The target is a YciI family protein from Actinomycetes.

Target sequence: MRYLILLKSDGDFGMPPTELFTAIGELGAEAVAAGVFVETGGLAPLDGSTLVTLAGGEITVSSEFEQSPAETVAAYTIYDVESVEEVVAWTERFFEVHRKHWPVWSGKAEIRQIFNGM

Starting minibinder: GDRLHIHLTLRREDGEVSVEVEVTADDDDEPEVTVTKVELVPVDDDVFVVVIEASPGDRPFAITLLIVDDEVREAFFFPPDFDVDVELEQ

Backbone model:
Amino acid sequence: MRYLILLKSDGDFGMPPTELFTAIGELGAEAVAAGVFVETGGLAPLDGSTLVTLAGGEITVSSEFEQSPAETVAAYTIYDVESVEEVVAWTERFFEVHRKHWPVWSGKAEIRQIFNGM
Amino acid sequence: GDRLHIHLTLRREDGEVSVEVEVTADDDDEPEVTVTKVELVPVDDDVFVVVIEASPGDRPFAITLLIVDDEVREAFFFPPDFDVDVELEQ
């Protein structure tokens, strides 16, 4: 089963320490070795991004968003796992790495299953 | 955001692995970016973590790269307002 993990963080926490970067890389290597890693990517800020809307038969293109900063996605990850509990455990480890190395940081992860034929 | 180009070369000599890193920016006057740290962490055969610290335009920048079978599988960088392009040379 594939899950989309949407990382959200709002605030200025300064520069992450070097140890965080090393630990994130090592956790990713474990996910690859476990056969669960599919893809990850960072996302551009909403500023400079594009919104295309269809409403009332009209298509509009805008650079203005009504999304709150706390709900803006900074990164996505796709894991292929046997249960939602497995992806939650990987996400807890990601947050444990932050708590250990960068304790001022806060964020949240929205975890949604990807269905075939959506 | 500012665009950065990160070029890596992995070298294997005498059973040792090393990495060479070059960082450049889209800047007509000073395209070269000072690299302040390169850390190579061999995790397994053909699995490497590379951490790079640099100072584009006197701004702190760091990236971690997960390299598996000579492919970049993960890139995590800060601050997130850089536009980052990564090339891995054999």

Every structure and outcome here is a computed prediction, not something measured in a lab.

Against the starting design, our first parent, the V51->I/R73->Q candidate loses heavily on predicted affinity. Binder V51, on strand 4, rests against target F21 and T22, whereas isoleucine keeps only T22. On strand 6, glutamine just grazes the target F37 that R73 leaned on. Binder F76 also comes off target F21, so poorer coverage of that ring may contribute, though the changes can't be judged separately.

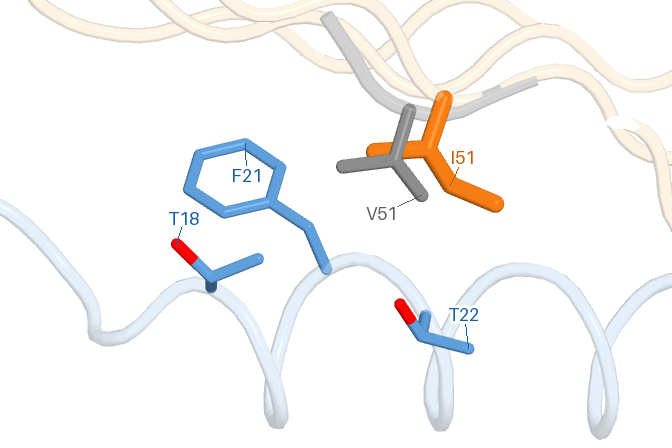
V51->I beside target T18, F21 and T22, with the old side chain gray, the new one orange and target residues blue. Each close-up shows one of several predicted models, with close polar atoms joined by dashes; a bond that most other predictions lack is treated as absent in the text.

With F76->L/F78->N, predicted binding goes down sharply. In the parent, these strand 6 rings together cover target G14, M15, P16, F21 and I24. The candidate has no reliable docked arrangement, so there are no new contacts to read. Putting a small polar amide where F78 covered a largely nonpolar patch is a plausible cost.

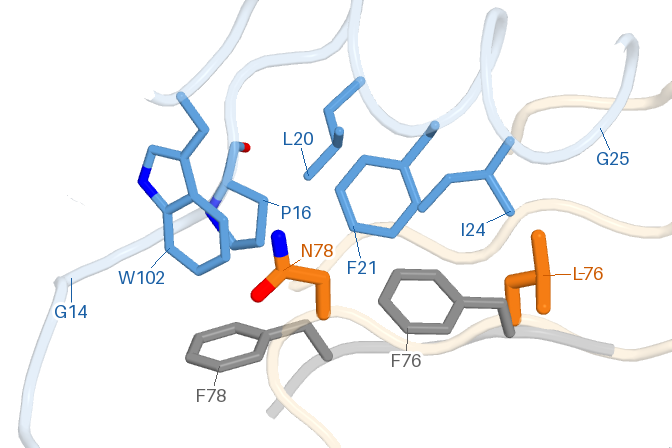
F76->L/F78->N laid onto the parent's pose, with target G14, P16, L20, F21, I24, G25 and W102.

P60->I/A62->M in the binder is expected to lower affinity. Loop position 60 still touches target M15, and methionine on strand 5 adds M15 to the target F21 contact that alanine had. Elsewhere, binder E39 loses its hydrogen bond to target T22, and binder V43 trades target A29 for T22 and E26. The extra reach may come at the price of how the sheet sits on the target helix.

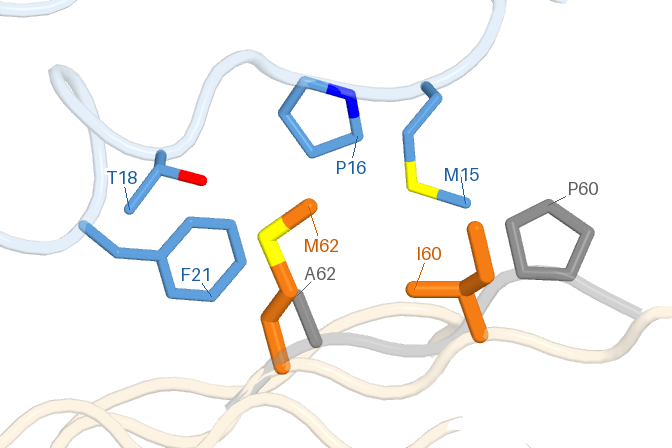
P60->I/A62->M with target M15, P16, T18 and F21.

Swapped into the parent, P60->D/F61->H impairs modelled binding. Aspartate gives up proline's contact with target M15, while position 61 only brushes that residue before and after. A carboxylate is probably a poor partner for methionine's greasy side chain. Further away, binder V43 and V68 let go of target A29 and V32.

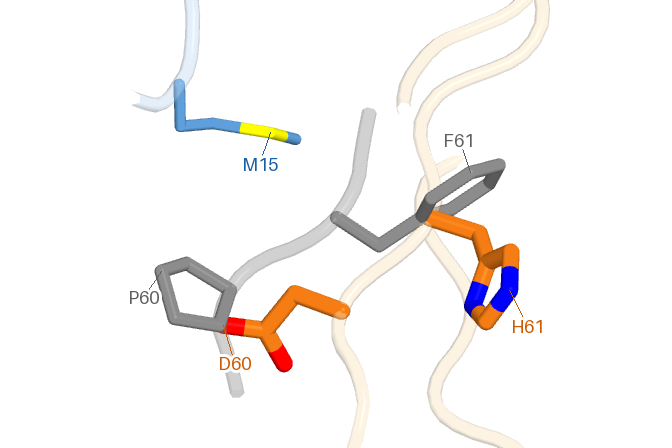
P60->D/F61->H next to target M15.

Compared with the parent, V51->S/R73->W loses badly on computed affinity. Tryptophan spans target V32 as well as F37, and serine hydrogen bonds to target T22, but valine's packing against target F21 and T22 is gone. As with isoleucine, position 51 has lost F21, which suggests that valine fits this spot well. Both candidates also change R73, so that remains an inference.

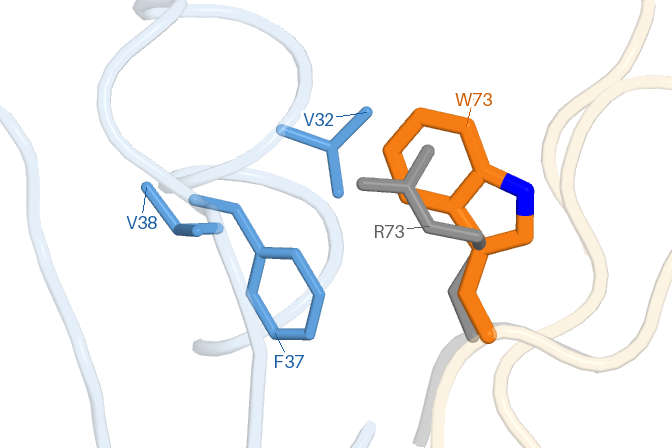
R73->W with target V32, F37 and V38.

With R73->K/F76->Y, predicted binding stays about where it was. Lysine only skims target F37 and T40, where arginine lay against F37, and tyrosine keeps target I24 while leaving F21. These conservative changes preserve a positive charge and an aromatic ring, which may be why they are tolerated. The parent stays.

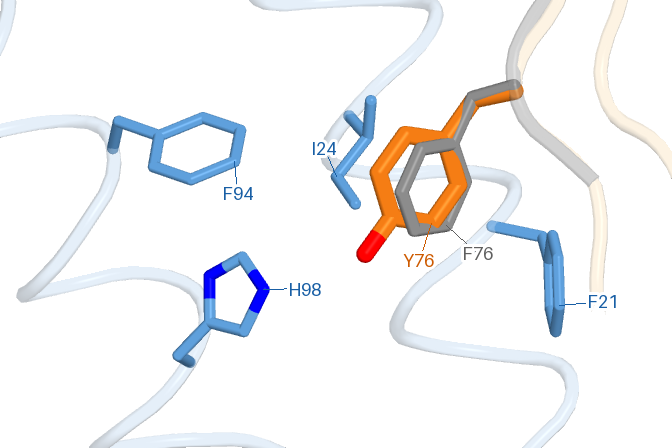
F76->Y among target F21, I24, F94 and H98.

V41->Y/V49->H is expected to lower affinity a great deal. Binder V41, on strand 3, hardly reaches target T22 and E26, while V49, on strand 4, lies over target G25. The candidate can't be placed on the target with confidence. A helix glycine lets a sheet approach closely, so larger, more polar side chains may hold the surfaces apart.

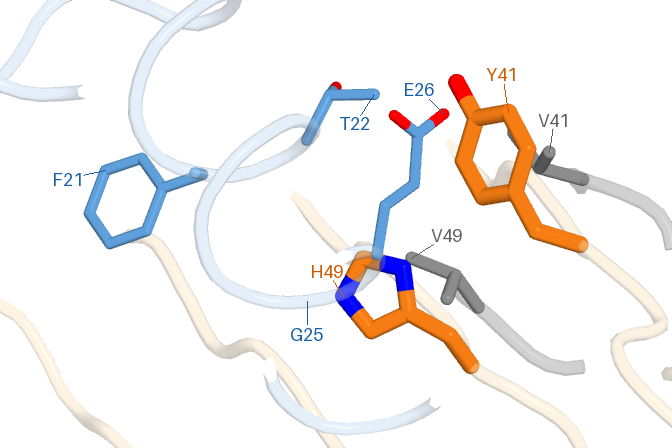
V41->Y/V49->H with target F21, T22, G25 and E26.

Put into the parent alone, E39->R weakens predicted binding. This strand 3 position hydrogen bonds to target T22 as either glutamate or arginine, a threonine hydroxyl being able to donate or accept. The contacts don't explain the drop.

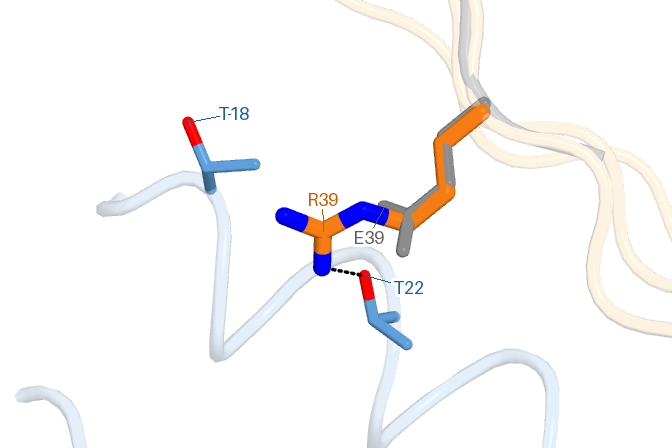
E39->R near target T18 and T22.

Against the parent, E39->N/E53->Q loses by a wide margin on modelled affinity. The binder's E39 and E53, on strands 3 and 4, hydrogen bond to target T22 and T18 respectively, and with the amides no trustworthy pose emerges. Neutral amides are generally weaker acceptors than carboxylates, and asparagine is also shorter, so the hold on these threonines may suffer.

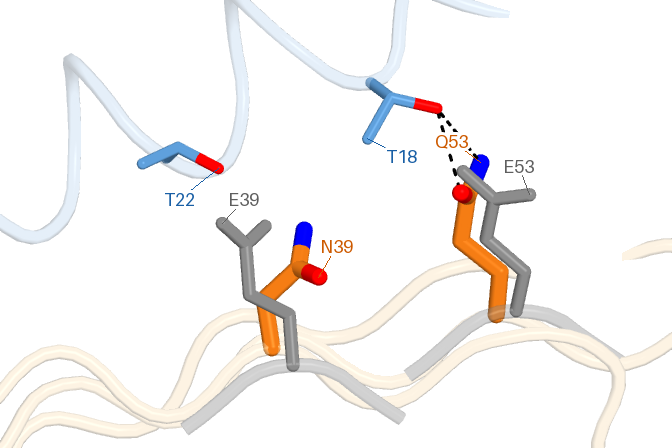
E39->N/E53->Q with target T18 and T22.

What happens to predicted binding with I63->R/R73->E is that it falls steeply. Binder I63, on strand 5, had only a glancing contact with target F21, and R73 lay on target F37. Neither replacement holds a stable contact. The binder moves, taking its V51 and T64 out of their packing with F21. A charge at 63 could be disturbing the binder's own sheet, but the charge reversal at 73 could also be responsible.

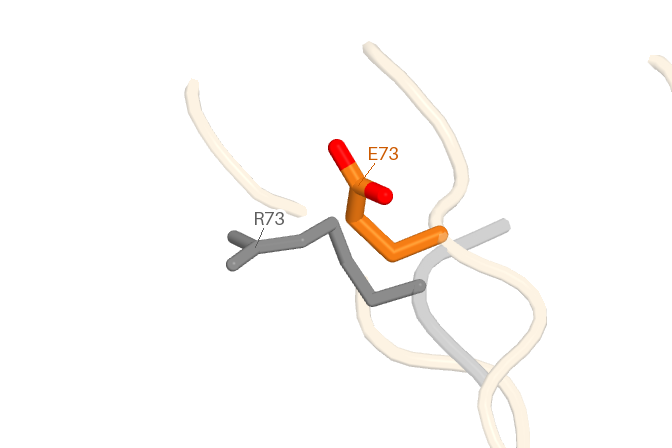
R73->E with the parent laid onto the new pose and no target residue near enough to draw.

K37->E/L66->F in the binder is expected to cut affinity severely. In the parent, K37 on strand 3 touches target T18, and L66 on strand 5 fits against target G28 and A29. No dependable complex is predicted for the candidate. A rigid ring may be too bulky for that close approach to the helix, though the change at 37 can't be ruled out.

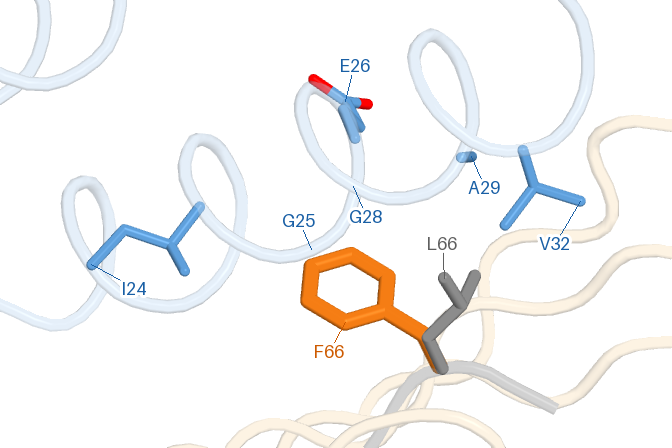
L66->F laid onto the parent's pose, with target I24, G25, E26, G28, A29 and V32.

Swapped into the parent, A62->I boosts predicted binding. Alanine reached only target F21, whereas isoleucine also meets M15, P16 and T18, where the target's loop runs into its helix. Binder F78 slips off target G14, but the gain belongs to this single change, probably because a branched hydrophobe fills space that alanine left empty. The earlier methionine reached less of this patch and came with a second change. This candidate becomes the parent.

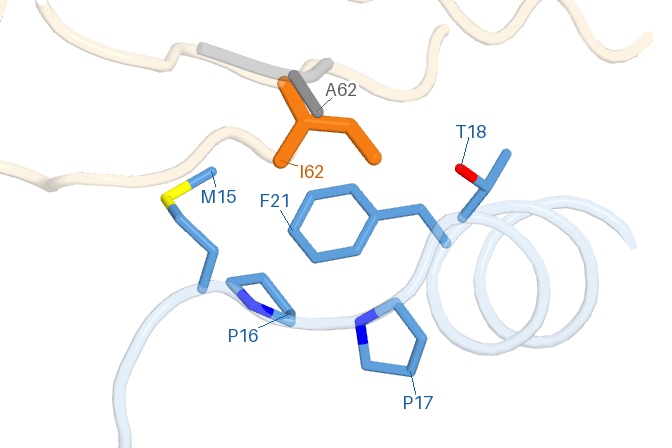
A62->I with target M15, P16, P17, T18 and F21.

Against this new parent, K37->Y/F78->N loses heavily on predicted affinity. Tyrosine firms up what had become a faint contact with target T18, but asparagine scarcely reaches target M15 and P16, which F78 covered. Binder T64 also loses target I24. Both candidates carrying N78 fare poorly, pointing to a need for a large nonpolar surface there, although neither isolates it.

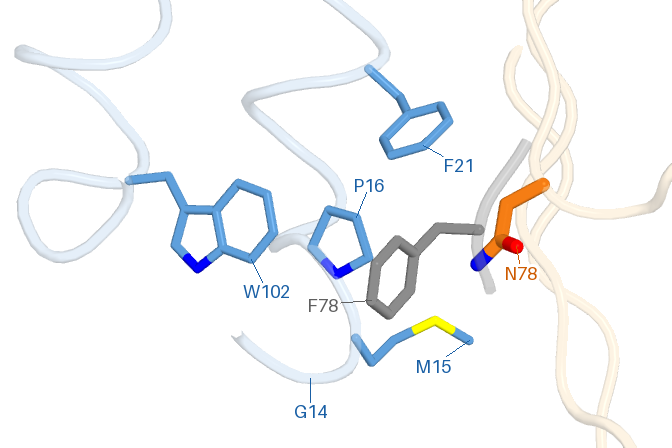
F78->N with target G14, M15, P16, F21 and W102.

With E74->F/F78->W, modelled binding goes up. On strand 6, E74 touched only target T40, while phenylalanine lies against G28, F37 and T40. Tryptophan keeps target M15 and P16 and extends to G14. Binder L66 gives up target G28, and binder E53 picks up target M15. Each new ring plausibly buries more nonpolar surface, so the credit goes to the pair, and both are carried forward.

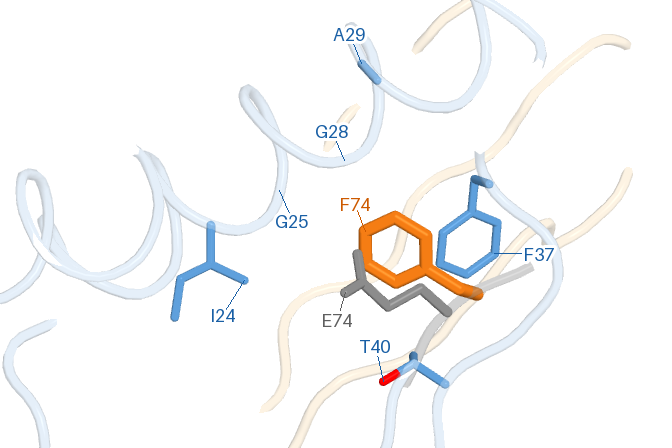
E74->F with target I24, G25, G28, A29, F37 and T40.

E39->K is expected to leave affinity roughly intact. Lysine retains the hydrogen bond to target T22 and adds a salt bridge to target E19. Surface ion pairs often do little more than repay the cost of shedding water, which could explain the tie. The parent keeps E39.

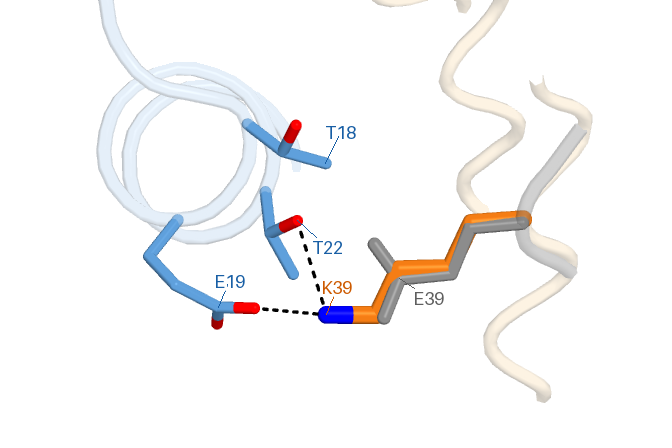
E39->K near target T18, E19 and T22.

Introduced into the parent, V41->T/D44->Y greatly impairs computed binding. On strand 3, tyrosine reaches target E26 where aspartate had no lasting contact, and threonine loses valine's light touch on target T22 and E26. Binder V49 moves from target G25 and E26 to F21, and binder E39 no longer hydrogen bonds to target T22. The new contact seems to unsettle the existing fit along the helix.

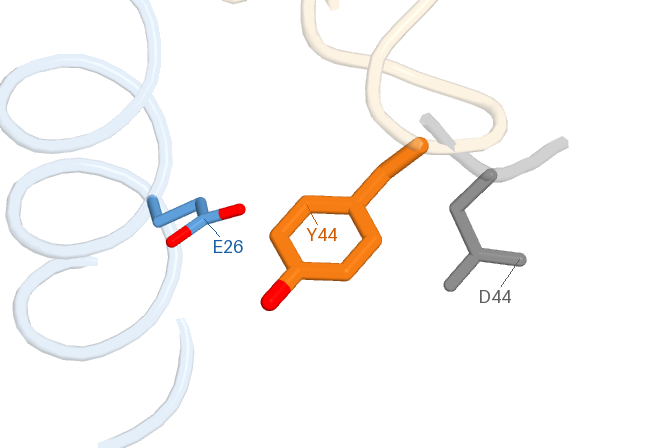
D44->Y beside target E26, with the parent laid onto the new pose.

Set against the parent, L66->S/R73->Y loses a lot of predicted affinity. Leucine covered target A29 and V32, and serine keeps only A29. Tyrosine adds target F37 to arginine's contact with V32, yet the binder shifts, and its V49 leaves target G25 and E26. Together with the phenylalanine candidate, this suggests that a medium aliphatic side chain at 66 helps seat the helix.

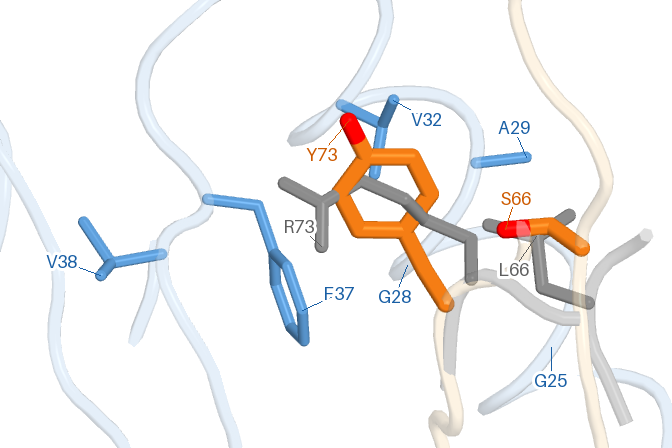
L66->S/R73->Y with target G25, G28, A29, V32, F37 and V38.

What happens to predicted binding with D70->G/F76->L is that it rises. Loop position 70 makes no persistent target contact either way. At 76, phenylalanine lay on target F21 and I24, while leucine sits on T40 and G41 in the target's strand. Binder I62, L66 and V68 gain target T18, G28 and V32 respectively, though some packing on target M15, P16 and I24 is lost. The smaller side chain may let the sheet settle, or glycine may relax the loop. Leucine's earlier poor showing came alongside N78 and in a different parent. Both changes are kept.

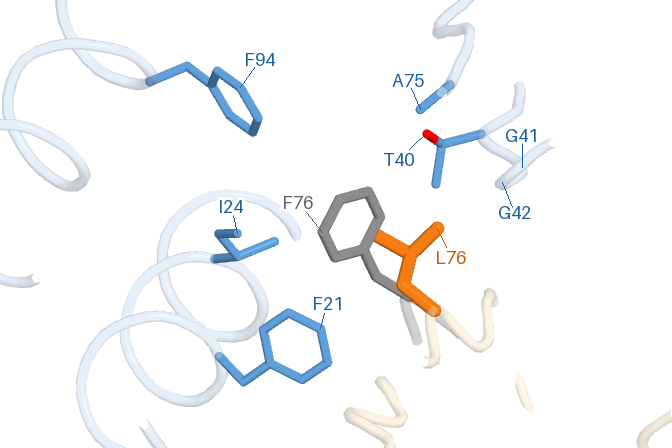
F76->L with target F21, I24, T40, G41, G42, A75 and F94.

I63->K/F74->L is expected to lower affinity drastically. Leucine holds target F37 and T40 but falls short of G28, and neighbouring binder R73 loses its packing and backbone hydrogen bond with target F37. Lysine drops isoleucine's marginal contact with target F21. The missing ring may matter, but so may the charge at 63, given how the R63 candidate fared.

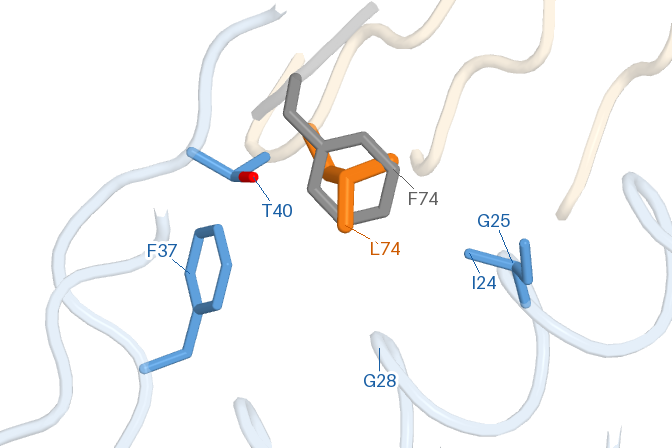
F74->L with target I24, G25, G28, F37 and T40.

The best design overall carries A62->I/D70->G/E74->F/F76->L/F78->W. It is predicted to bind far better than the start, with a confidently modelled interface.

Final sequence: GDRLHIHLTLRREDGEVSVEVEVTADDDDEPEVTVTKVELVPVDDDVFVVVIEASPGDRPFIITLLIVDGEVRFALFWPPDFDVDVELEQ

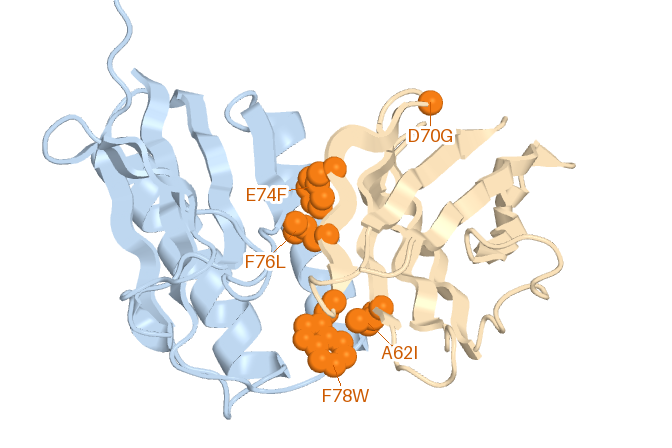
The final complex, with the target pale blue, the binder pale orange and side chains that differ from the start as orange spheres.

For this target, the predictions favor a mostly hydrophobic sheet laid closely along the helix from T18 to V32. Modest aliphatic side chains suit the middle: binder V49 over target G25 and E26, V51 against T18, F21 and T22, L66 on G28 and A29, and V43 and V68 on A29 and V32. Binder I62, tucked among target M15, T18 and F21, is the only gain traced to a single change.

Aromatics are favored on the flanks. Binder W78 covers the target's G14 to P16 loop and hydrogen bonds to the G14 backbone, while binder F74 meets target G28, F37 and T40. Between them, leucine is enough at 76. Hydrogen bonds complete the fit, from binder E39 and E53 to target T22 and T18, from binder T64 to the target F21 backbone, and from binder R73 to the backbone of target F37 and V38.

The predictions disfavor arginine at binder position 39, although lysine is tolerated. On the less certain evidence of paired changes, they also argue against small polar residues at 51, 66 or 78, extra bulk at 41, 44, 49, 51 or 66, a positive charge at 63, replacing P60, and turning both E39 and E53 into amides. They tend to favor added contacts that fill open space while leaving the sheet seated on the helix.